User: How can a small helical binder cover a site that mixes exposed hydrophobic side chains with charged and polar ones? The target is ribosomal RNA large subunit methyltransferase H from Flavobacteriales.

Target: MNHFVKYKLIVVGKTGNKNFENLNSNYVNRIDNLVKFEVIEIIPKKNLKNNTQVKIDHECNLILGRIRSDEIVIILDDKAKNPSSTEFSNFIKNLSIYKRKNIVFVVGGHMGFNKKVKERADHKISFSKMTFNHKMIRLFFLEQFYRAITIIKNHPYHNE

Starting binder: MVEELKAVIKKLETANPEERIRYVDEAFELIRAISASIKKGENAEEQLLELLSLFSAVMSFQMQ

Backbone model:
């Protein structure tokens, strides 16, 4: 694993539920023990005009403001290919070895992404189709990312 | 699907390292399928809380 590669997860909105927060924090801690990992929560303004496009553009501008031009951007898109855990681990491994750039994952809000974010994205992935509770998407990402990192580092799961 | 997930979790209790990787994969696939099957309504929150409890159980077998 390339120790110089840093990972960042950008998410829109707070979880607002202790059960989700506890699980998310557990995975974030596990991941941070293995690689340099940061989570950024985007909190959109509430007093925007009642116009969906204005709200989407606001969210996406905040997202883009947290991305450097020299970072690889991977957005989670429910229409994208859903990789296996092995496929995802190989994808991350190849990016970390070949590109030597910091890697940014983005989980958008329920309204999705605008054209600017989609054009900035270098890759798209999916882990499930979720229409009911997008908080599960963040949790599923964290689990899959943790698994991918453990596979790359040949780190066995411990149950003692 | 919830009963099938519980059965996989029970297998994890006695799994060797190779079996643990497979059963954890299977369990999280079931969790994703169950999550997608939850219908909106009053029972949705109860089903989600049960699913998160089962998620936590599977996650404990991933502990370092």
């Amino acid at each position: 694993m390339n120790h110089f590669v840093k990972y960042k997860l950008i998410v829109v909105g707070k979880t607002g539920n202790k059960n989700f927060e506890n699980l998310n924090s557990n995975y974030v801690n596990r991941i941070d023990n293995l690689v340099k990992f940061e989570v950024i929560e985007i909190i959109p303004k509430k007093n925007l005009k009642n116009n969906t496009q204005v709200k989407i553009d606001h969210e996406c501008n905040l997202i883009l403001g947290r991305i450097r031009s020299d970072e690889i951007v991977i957005i989670l898109d429910d229409k994208a290919k859903n990789p296996s855990s092995t496929e995802f681990s190989n994808f991350i491994k190849n990016l970390s070895i070949y590109k030597r750039k910091n890697i940014v994952f983005v989980v958008g809000g329920h309204m999705g992404f605008n054209k600017k974010v989609k054009e900035r994205a270098d890759h798209k992935i999916s882990f499930s189709k979720m229409t009911f509770n997008h908080k599960m998407i963040r949790l599923f990402f964290l689990e899959q990312f943790y698994r991918a990192i453990t596979i790359i580092k040949n780190h066995p799961y411990h149950n003692e | 699907m919830v009963e099938e997930l519980k059965a996989v979790i029970k297998k994890l209790e006695t799994a060797n390292p190779e079996e643990r990787i497979r059963y954890v994969d299977e369990a999280f696939e079931l969790i994703r399928a169950i999550s997608a099957s939850i219908k909106k309504g009053e029972n949705a929150e109860e089903q989600l809380l049960e699913l998160l409890s089962l998620f936590s159980a599977v996650m404990s077998f991933q502990m370092q």

Advisor: It must bury hydrophobic surface while giving the polar groups it covers new partners. Every structure and binding outcome here is a prediction from a modelled interface, not a measurement.

User: I need at least the starting binder's strength. Does a candidate with lysine 40 to leucine, phenylalanine 55 to glutamine and glutamine 64 to histidine clear that bar?

Advisor: No, it is predicted to fall far short, with no reliable pose. Binder Phe55 originally nestles among target Leu23, Tyr27, Leu139, Phe140 and Glu143. A polar amide probably suits that largely hydrophobic patch poorly.

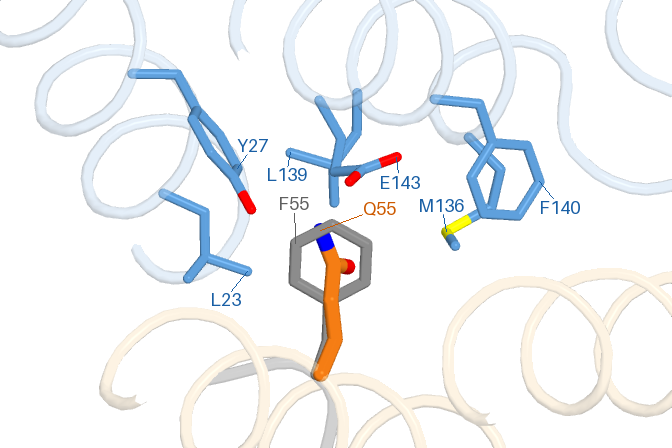
Phenylalanine 55 to glutamine, overlaid on the earlier pose near target Tyr27 and Phe140, with the old side chain gray, the new orange and the target blue. Throughout, dashed lines are the polar contacts of just the one model drawn; the text follows the consensus of the predictions, so the two can differ.

User: How is binding affected by phenylalanine 55 to aspartate, methionine 59 to tyrosine and methionine 63 to isoleucine?

Advisor: Very negatively, by prediction, and the pose is uncertain. Aspartate would bring negative charge into the same patch beside target Glu143, though disturbing both methionines' packing on target Arg30 could also matter.

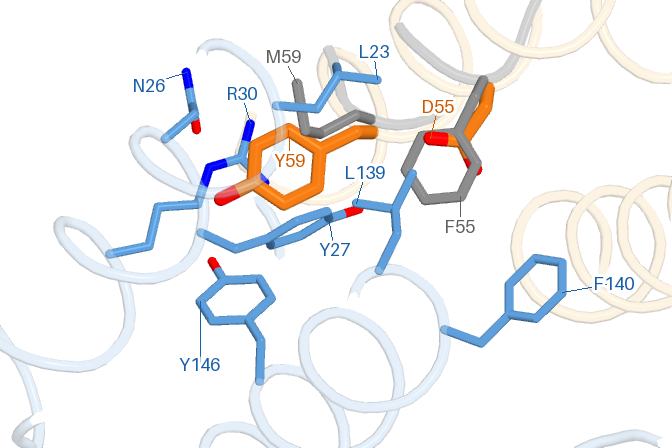
Phenylalanine 55 to aspartate and methionine 59 to tyrosine, overlaid near target Leu23 and Tyr27.

User: Are phenylalanine 28 to arginine, leucine 48 to aspartate and phenylalanine 55 to leucine deleterious?

Advisor: Yes, severely so in the model, which finds no dependable pose. Charges replace binder side chains that rested on target Glu143, Phe20 and Met136, while position 55 shrinks. Any of these could contribute.

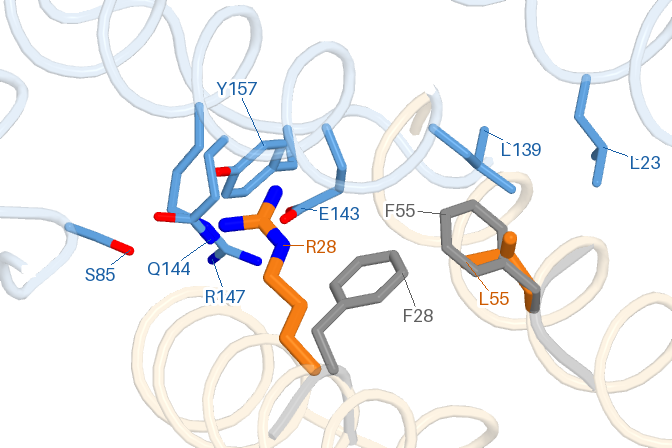
Phenylalanine 55 to leucine and phenylalanine 28 to arginine, overlaid near target Leu139 and Glu143.

User: Are isoleucine 31 to glutamate, leucine 49 to lysine and phenylalanine 61 to histidine likely to be harmful?

Advisor: Yes, they are predicted to be very harmful. The binder docks differently, with position 31 leaving target Phe140 for Met136 and Lys49 meeting target Leu23. Glutamate is plausibly a poor cover for an aromatic ring.

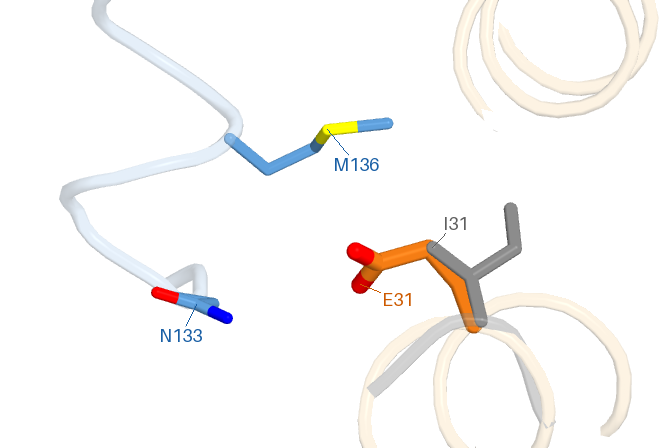
Isoleucine 31 to glutamate near target Asn133 and Met136, with the old binder overlaid on the new pose.

User: Would it bind better or worse after alanine 7 to serine, aspartate 25 to glutamate and asparagine 43 to isoleucine?

Advisor: Far worse, the model suggests, with no trustworthy pose. Of the three, only binder Asp25 had a steady contact, a salt bridge to target Arg147. Glutamate keeps that charge, so the contacts leave this unexplained.

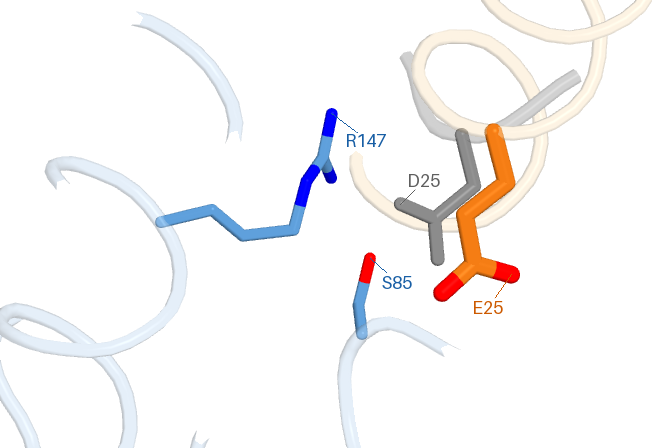
Aspartate 25 to glutamate, overlaid near target Ser85 and Arg147.

User: Does a candidate with aspartate 25 to arginine, phenylalanine 28 to isoleucine and arginine 32 to glutamine at least match the start?

Advisor: No, its predicted binding is weaker. Reversing the charge at 25 removes the bridge to target Arg147. In an altered pose, positions 28 and 32 leave target Glu143 and Phe140 for the loop around Met130.

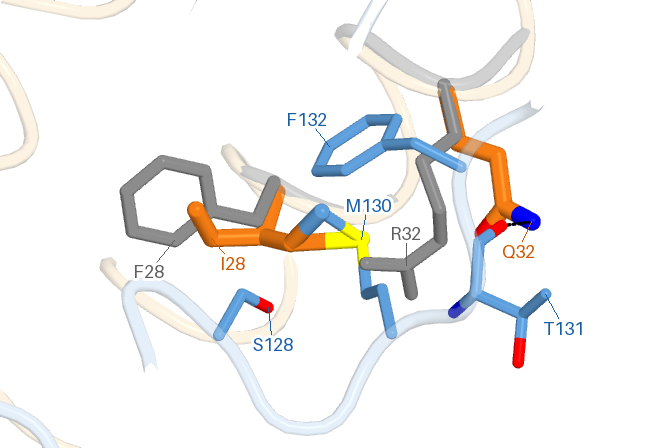
Arginine 32 to glutamine and phenylalanine 28 to isoleucine near target Met130 and Phe132, with the old binder overlaid on the new pose.

User: What do leucine 12 to glutamate, serine 35 to alanine and methionine 63 to leucine do to binding?

Advisor: They improve it in the prediction, making this the running best. Binder Leu63 keeps the packing on target Arg30, adds Tyr146, and forms a backbone hydrogen bond to Arg30 as binder Met59 loses its own. Ala35 offers target Phe140 a nonpolar, helix-friendly neighbour, while Glu12 has no steady contact. The credit cannot be divided.

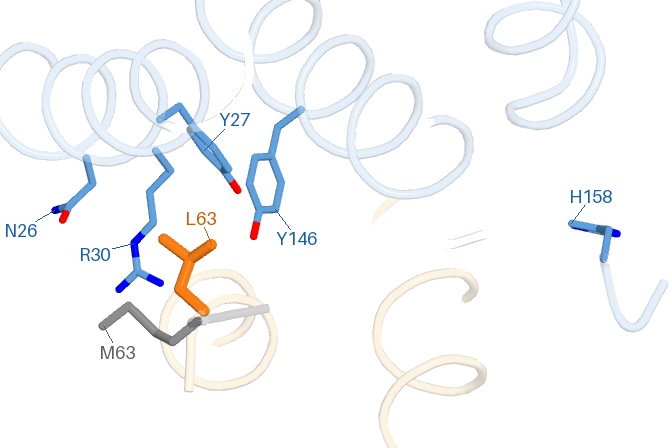
Methionine 63 to leucine beside target Arg30 and Tyr146.

User: Are valine 2 to isoleucine, serine 37 to asparagine and serine 56 to lysine deleterious to the running best?

Advisor: No, they are predicted to be advantageous and are carried forward. Binder Ser56 only grazed target Leu23, whereas lysine lies against it, presumably using its long hydrocarbon stem. The other two make no lasting contact. Binder Arg32 gains target Phe127 and Gln144, and binder Ala36 gains target Lys129, though Leu63 loses its hydrogen bond.

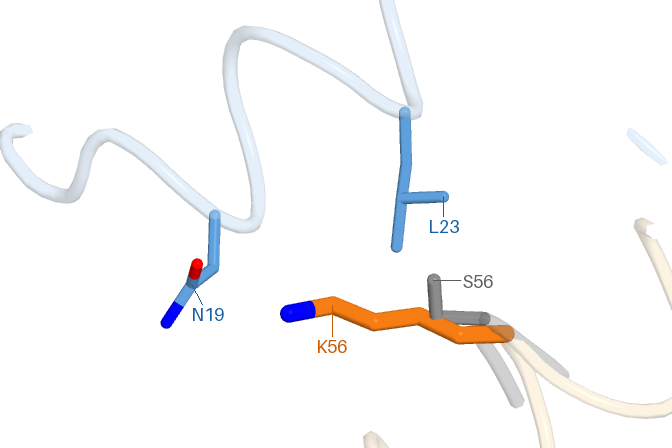
Serine 56 to lysine beside target Asn19 and Leu23.

User: Are alanine 36 to leucine, leucine 48 to tyrosine and glutamine 62 to tryptophan likely to hurt?

Advisor: Yes, predicted binding drops sharply. Binder Gln62 hydrogen-bonded to target Tyr27 and Glu143, a pairing tryptophan seems unable to reproduce. The pose shifts, Trp62 lands by target Phe20, and position 36 loses target Lys129.

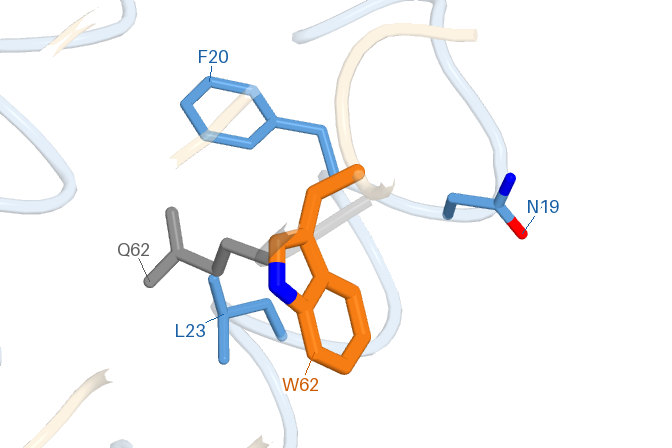
Glutamine 62 to tryptophan near target Phe20 and Leu23, with the old binder overlaid on the new pose.

User: Better or worse after phenylalanine 28 to tryptophan, alanine 35 to serine and leucine 63 to tryptophan?

Advisor: Much worse, by prediction. All three keep their target neighbours and Trp63 adds Asn26 and Tyr27, but binder Asp25, Arg32 and Ala36 each lose packing. The larger rings may unsettle the fit.

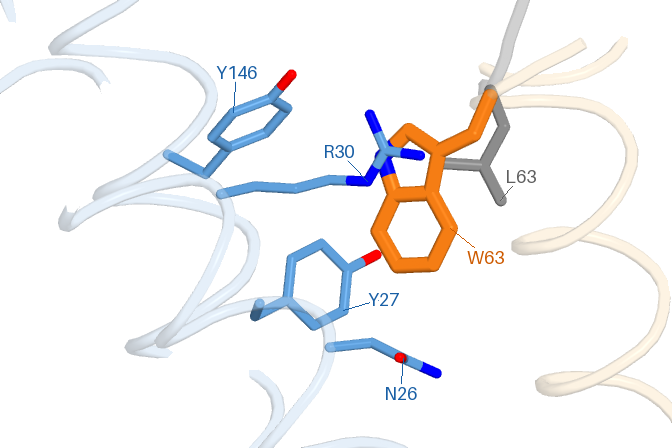
Leucine 63 to tryptophan beside target Asn26, Tyr27 and Arg30.

User: Can a candidate with isoleucine 38 to leucine, leucine 48 to phenylalanine and lysine 56 to threonine match the running best?

Advisor: No, it is predicted to fall far short, without a credible pose. Binder Ile38 and Leu48 both rested on target Phe132, where shape may matter as much as hydrophobicity. Threonine also lacks lysine's reach toward target Leu23.

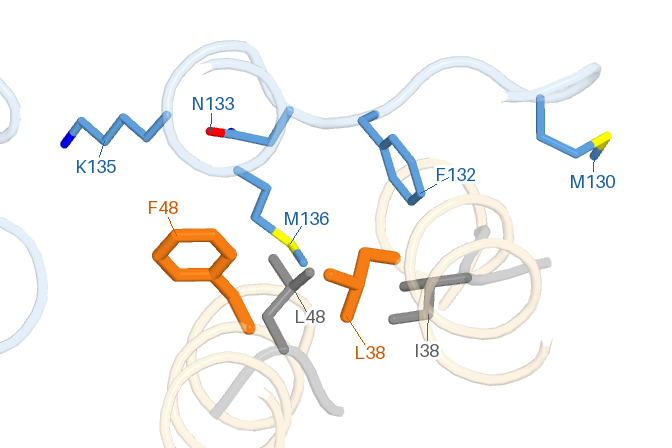
Leucine 48 to phenylalanine and isoleucine 38 to leucine near target Met130 and Phe132.

User: How is binding affected by phenylalanine 28 to tryptophan, phenylalanine 55 to methionine and lysine 56 to arginine?

Advisor: Very negatively, in the model. Position 55 keeps target Leu139 and gains Met136, but gives up Tyr27, Phe140 and Glu143. Binder Trp28 now touches all three, apparently without compensating, and Arg56 trades target Leu23 for a hydrogen bond to Asn19.

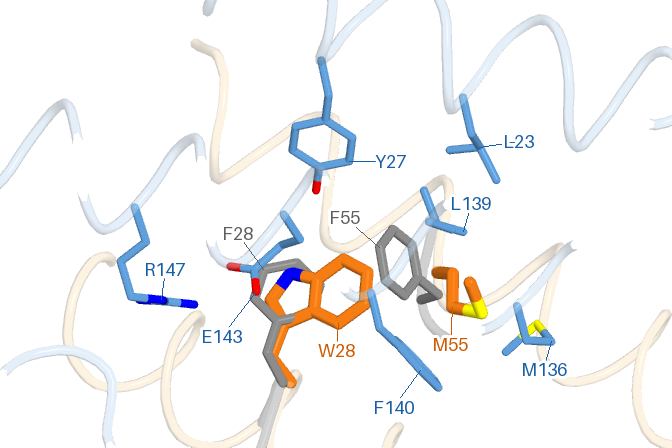
Phenylalanine 55 to methionine and phenylalanine 28 to tryptophan near target Tyr27, Leu139 and Phe140.

User: Are isoleucine 31 to leucine, alanine 44 to leucine and glutamine 62 to alanine deleterious?

Advisor: Yes, strongly, according to the prediction. Binder Leu31 stays on target Phe140, but the pose shifts and position 44 loses target Phe132. Alanine at 62 has no amide to bond with target Tyr27 and Glu143, probably removing an anchor.

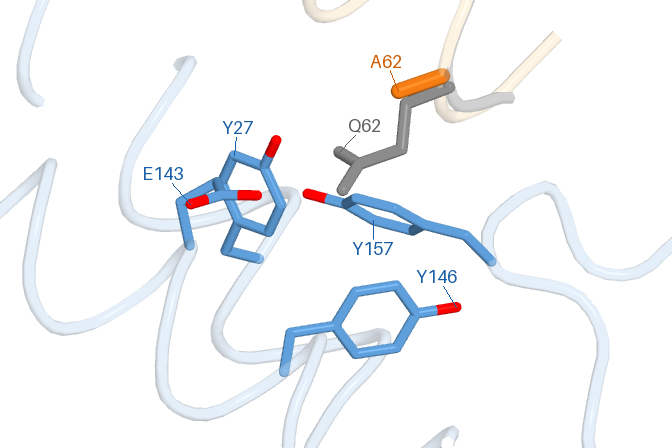
Glutamine 62 to alanine near target Tyr27, Glu143 and Tyr157.

User: Are phenylalanine 28 to tyrosine, phenylalanine 55 to leucine and glutamine 62 to asparagine likely to do harm?

Advisor: Yes, considerable harm is predicted, and no convincing pose emerges. These replacements look conservative, but leucine may underfill the patch around target Phe140, and asparagine may be too short to link target Tyr27 and Glu143.

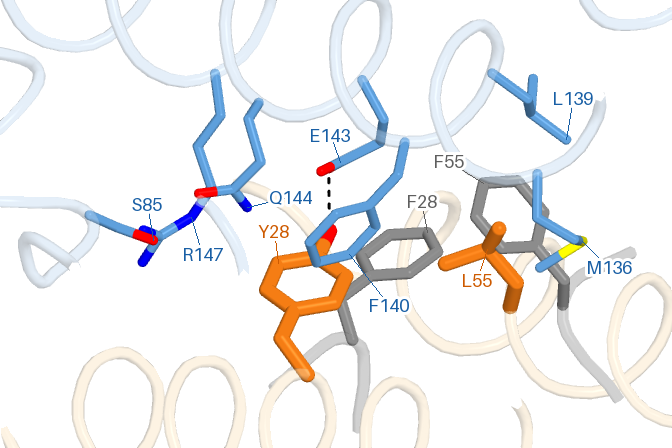
Phenylalanine 55 to leucine and phenylalanine 28 to tyrosine near target Phe140 and Glu143.

User: Would it bind better or worse with isoleucine 21 to glutamate, lysine 40 to tyrosine and lysine 56 to arginine?

Advisor: Far worse, the model suggests. In a shifted pose, binder Glu21 forms a salt bridge with target Lys129, and Arg56 leaves target Leu23 for one with Glu143. It also sits near the like-charged target Arg147, which may offset the gain.

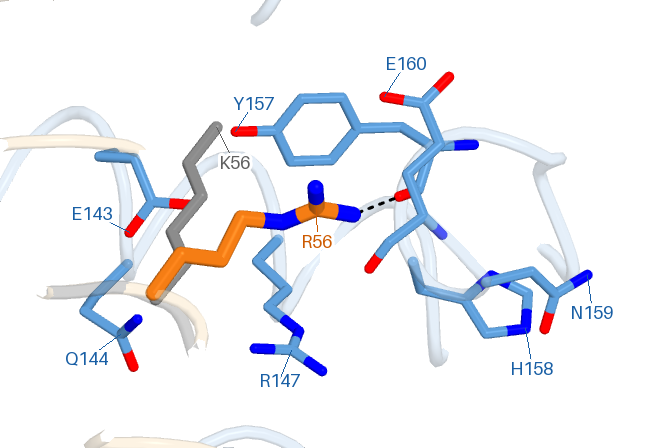
Lysine 56 to arginine near target Glu143 and Arg147, with the old binder overlaid on the new pose.

User: Does a candidate with aspartate 25 to asparagine, alanine 35 to phenylalanine and glutamine 62 to valine clear the bar?

Advisor: No, it is predicted to fall far below, with its placement unresolved. It gives up the charge facing target Arg147 and the amide at 62, and phenylalanine may crowd target Met130 and Phe140 where alanine fitted.

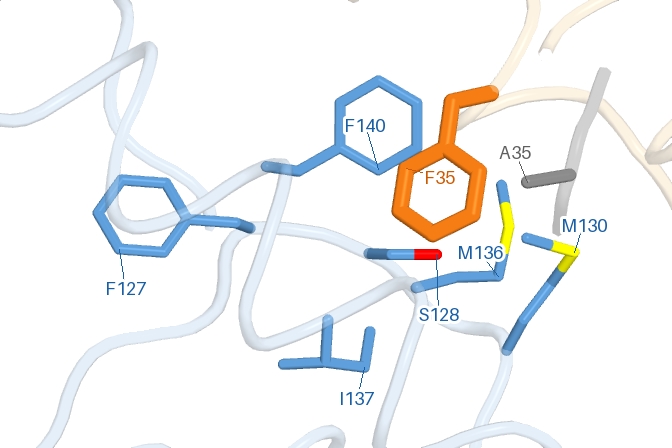
Alanine 35 to phenylalanine, overlaid near target Met130 and Phe140.

User: How is binding affected by alanine 36 to serine, lysine 40 to proline and methionine 59 to glutamine?

Advisor: Positively, by prediction, so all three are kept. Binder Ser36 adds hydrogen bonds to target Ser128 and the Lys129 backbone. Pro40 rests on target Phe132, which lysine only brushed. Gln59 retains methionine's packing while bonding to target Asn26 and the Leu23 backbone. Each plausibly helps.

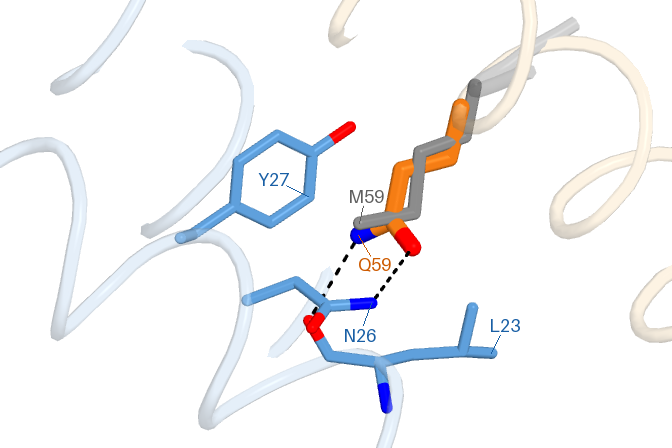
Methionine 59 to glutamine beside target Leu23, Asn26 and Tyr27.

User: Which design comes out best, and what does this target want?

Advisor: That candidate does, with a confident modelled interface and far better predicted binding than the start.

Final binder: MIEELKAVIKKEETANPEERIRYVDEAFELIRAIASNIKPGENAEEQLLELLSLFKAVQSFQLQ

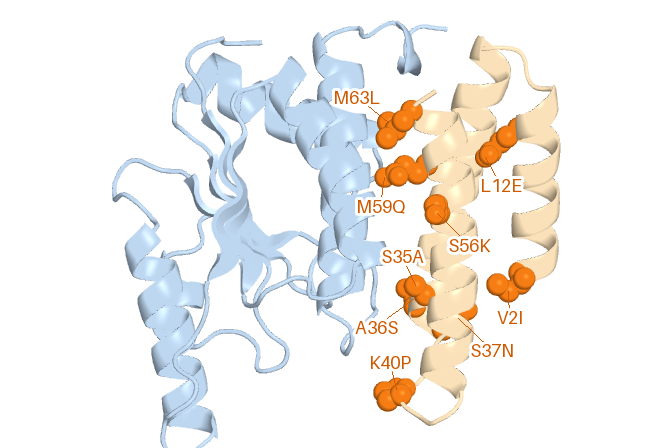
The final complex, with the target pale blue, the binder pale orange and side chains that differ from the start as orange spheres.

Replacements always came in groups, so individual preferences are inferences. The predictions favor a hydrophobic centre, with binder Phe55 among target Leu23, Tyr27, Leu139 and Phe140, and binder Ile31 and a small residue at 35 against Phe140. Binder Ile38, Pro40, Ala44 and Leu48 cover target Phe132. Binder Leu52 and Lys56 lie on target Leu23, and Leu63 on target Arg30 and Tyr146.

Around that centre, they favor polar groups with the right reach: binder Asp25 for target Arg147, binder Arg32 and Gln62 for target Glu143, binder Ser36 for target Ser128, and binder Gln59 for target Asn26. They disfavor replacing binder Phe28, Phe55 or Gln62, even conservatively, putting acids at 31 or 48, and adding large rings at 35 or 63.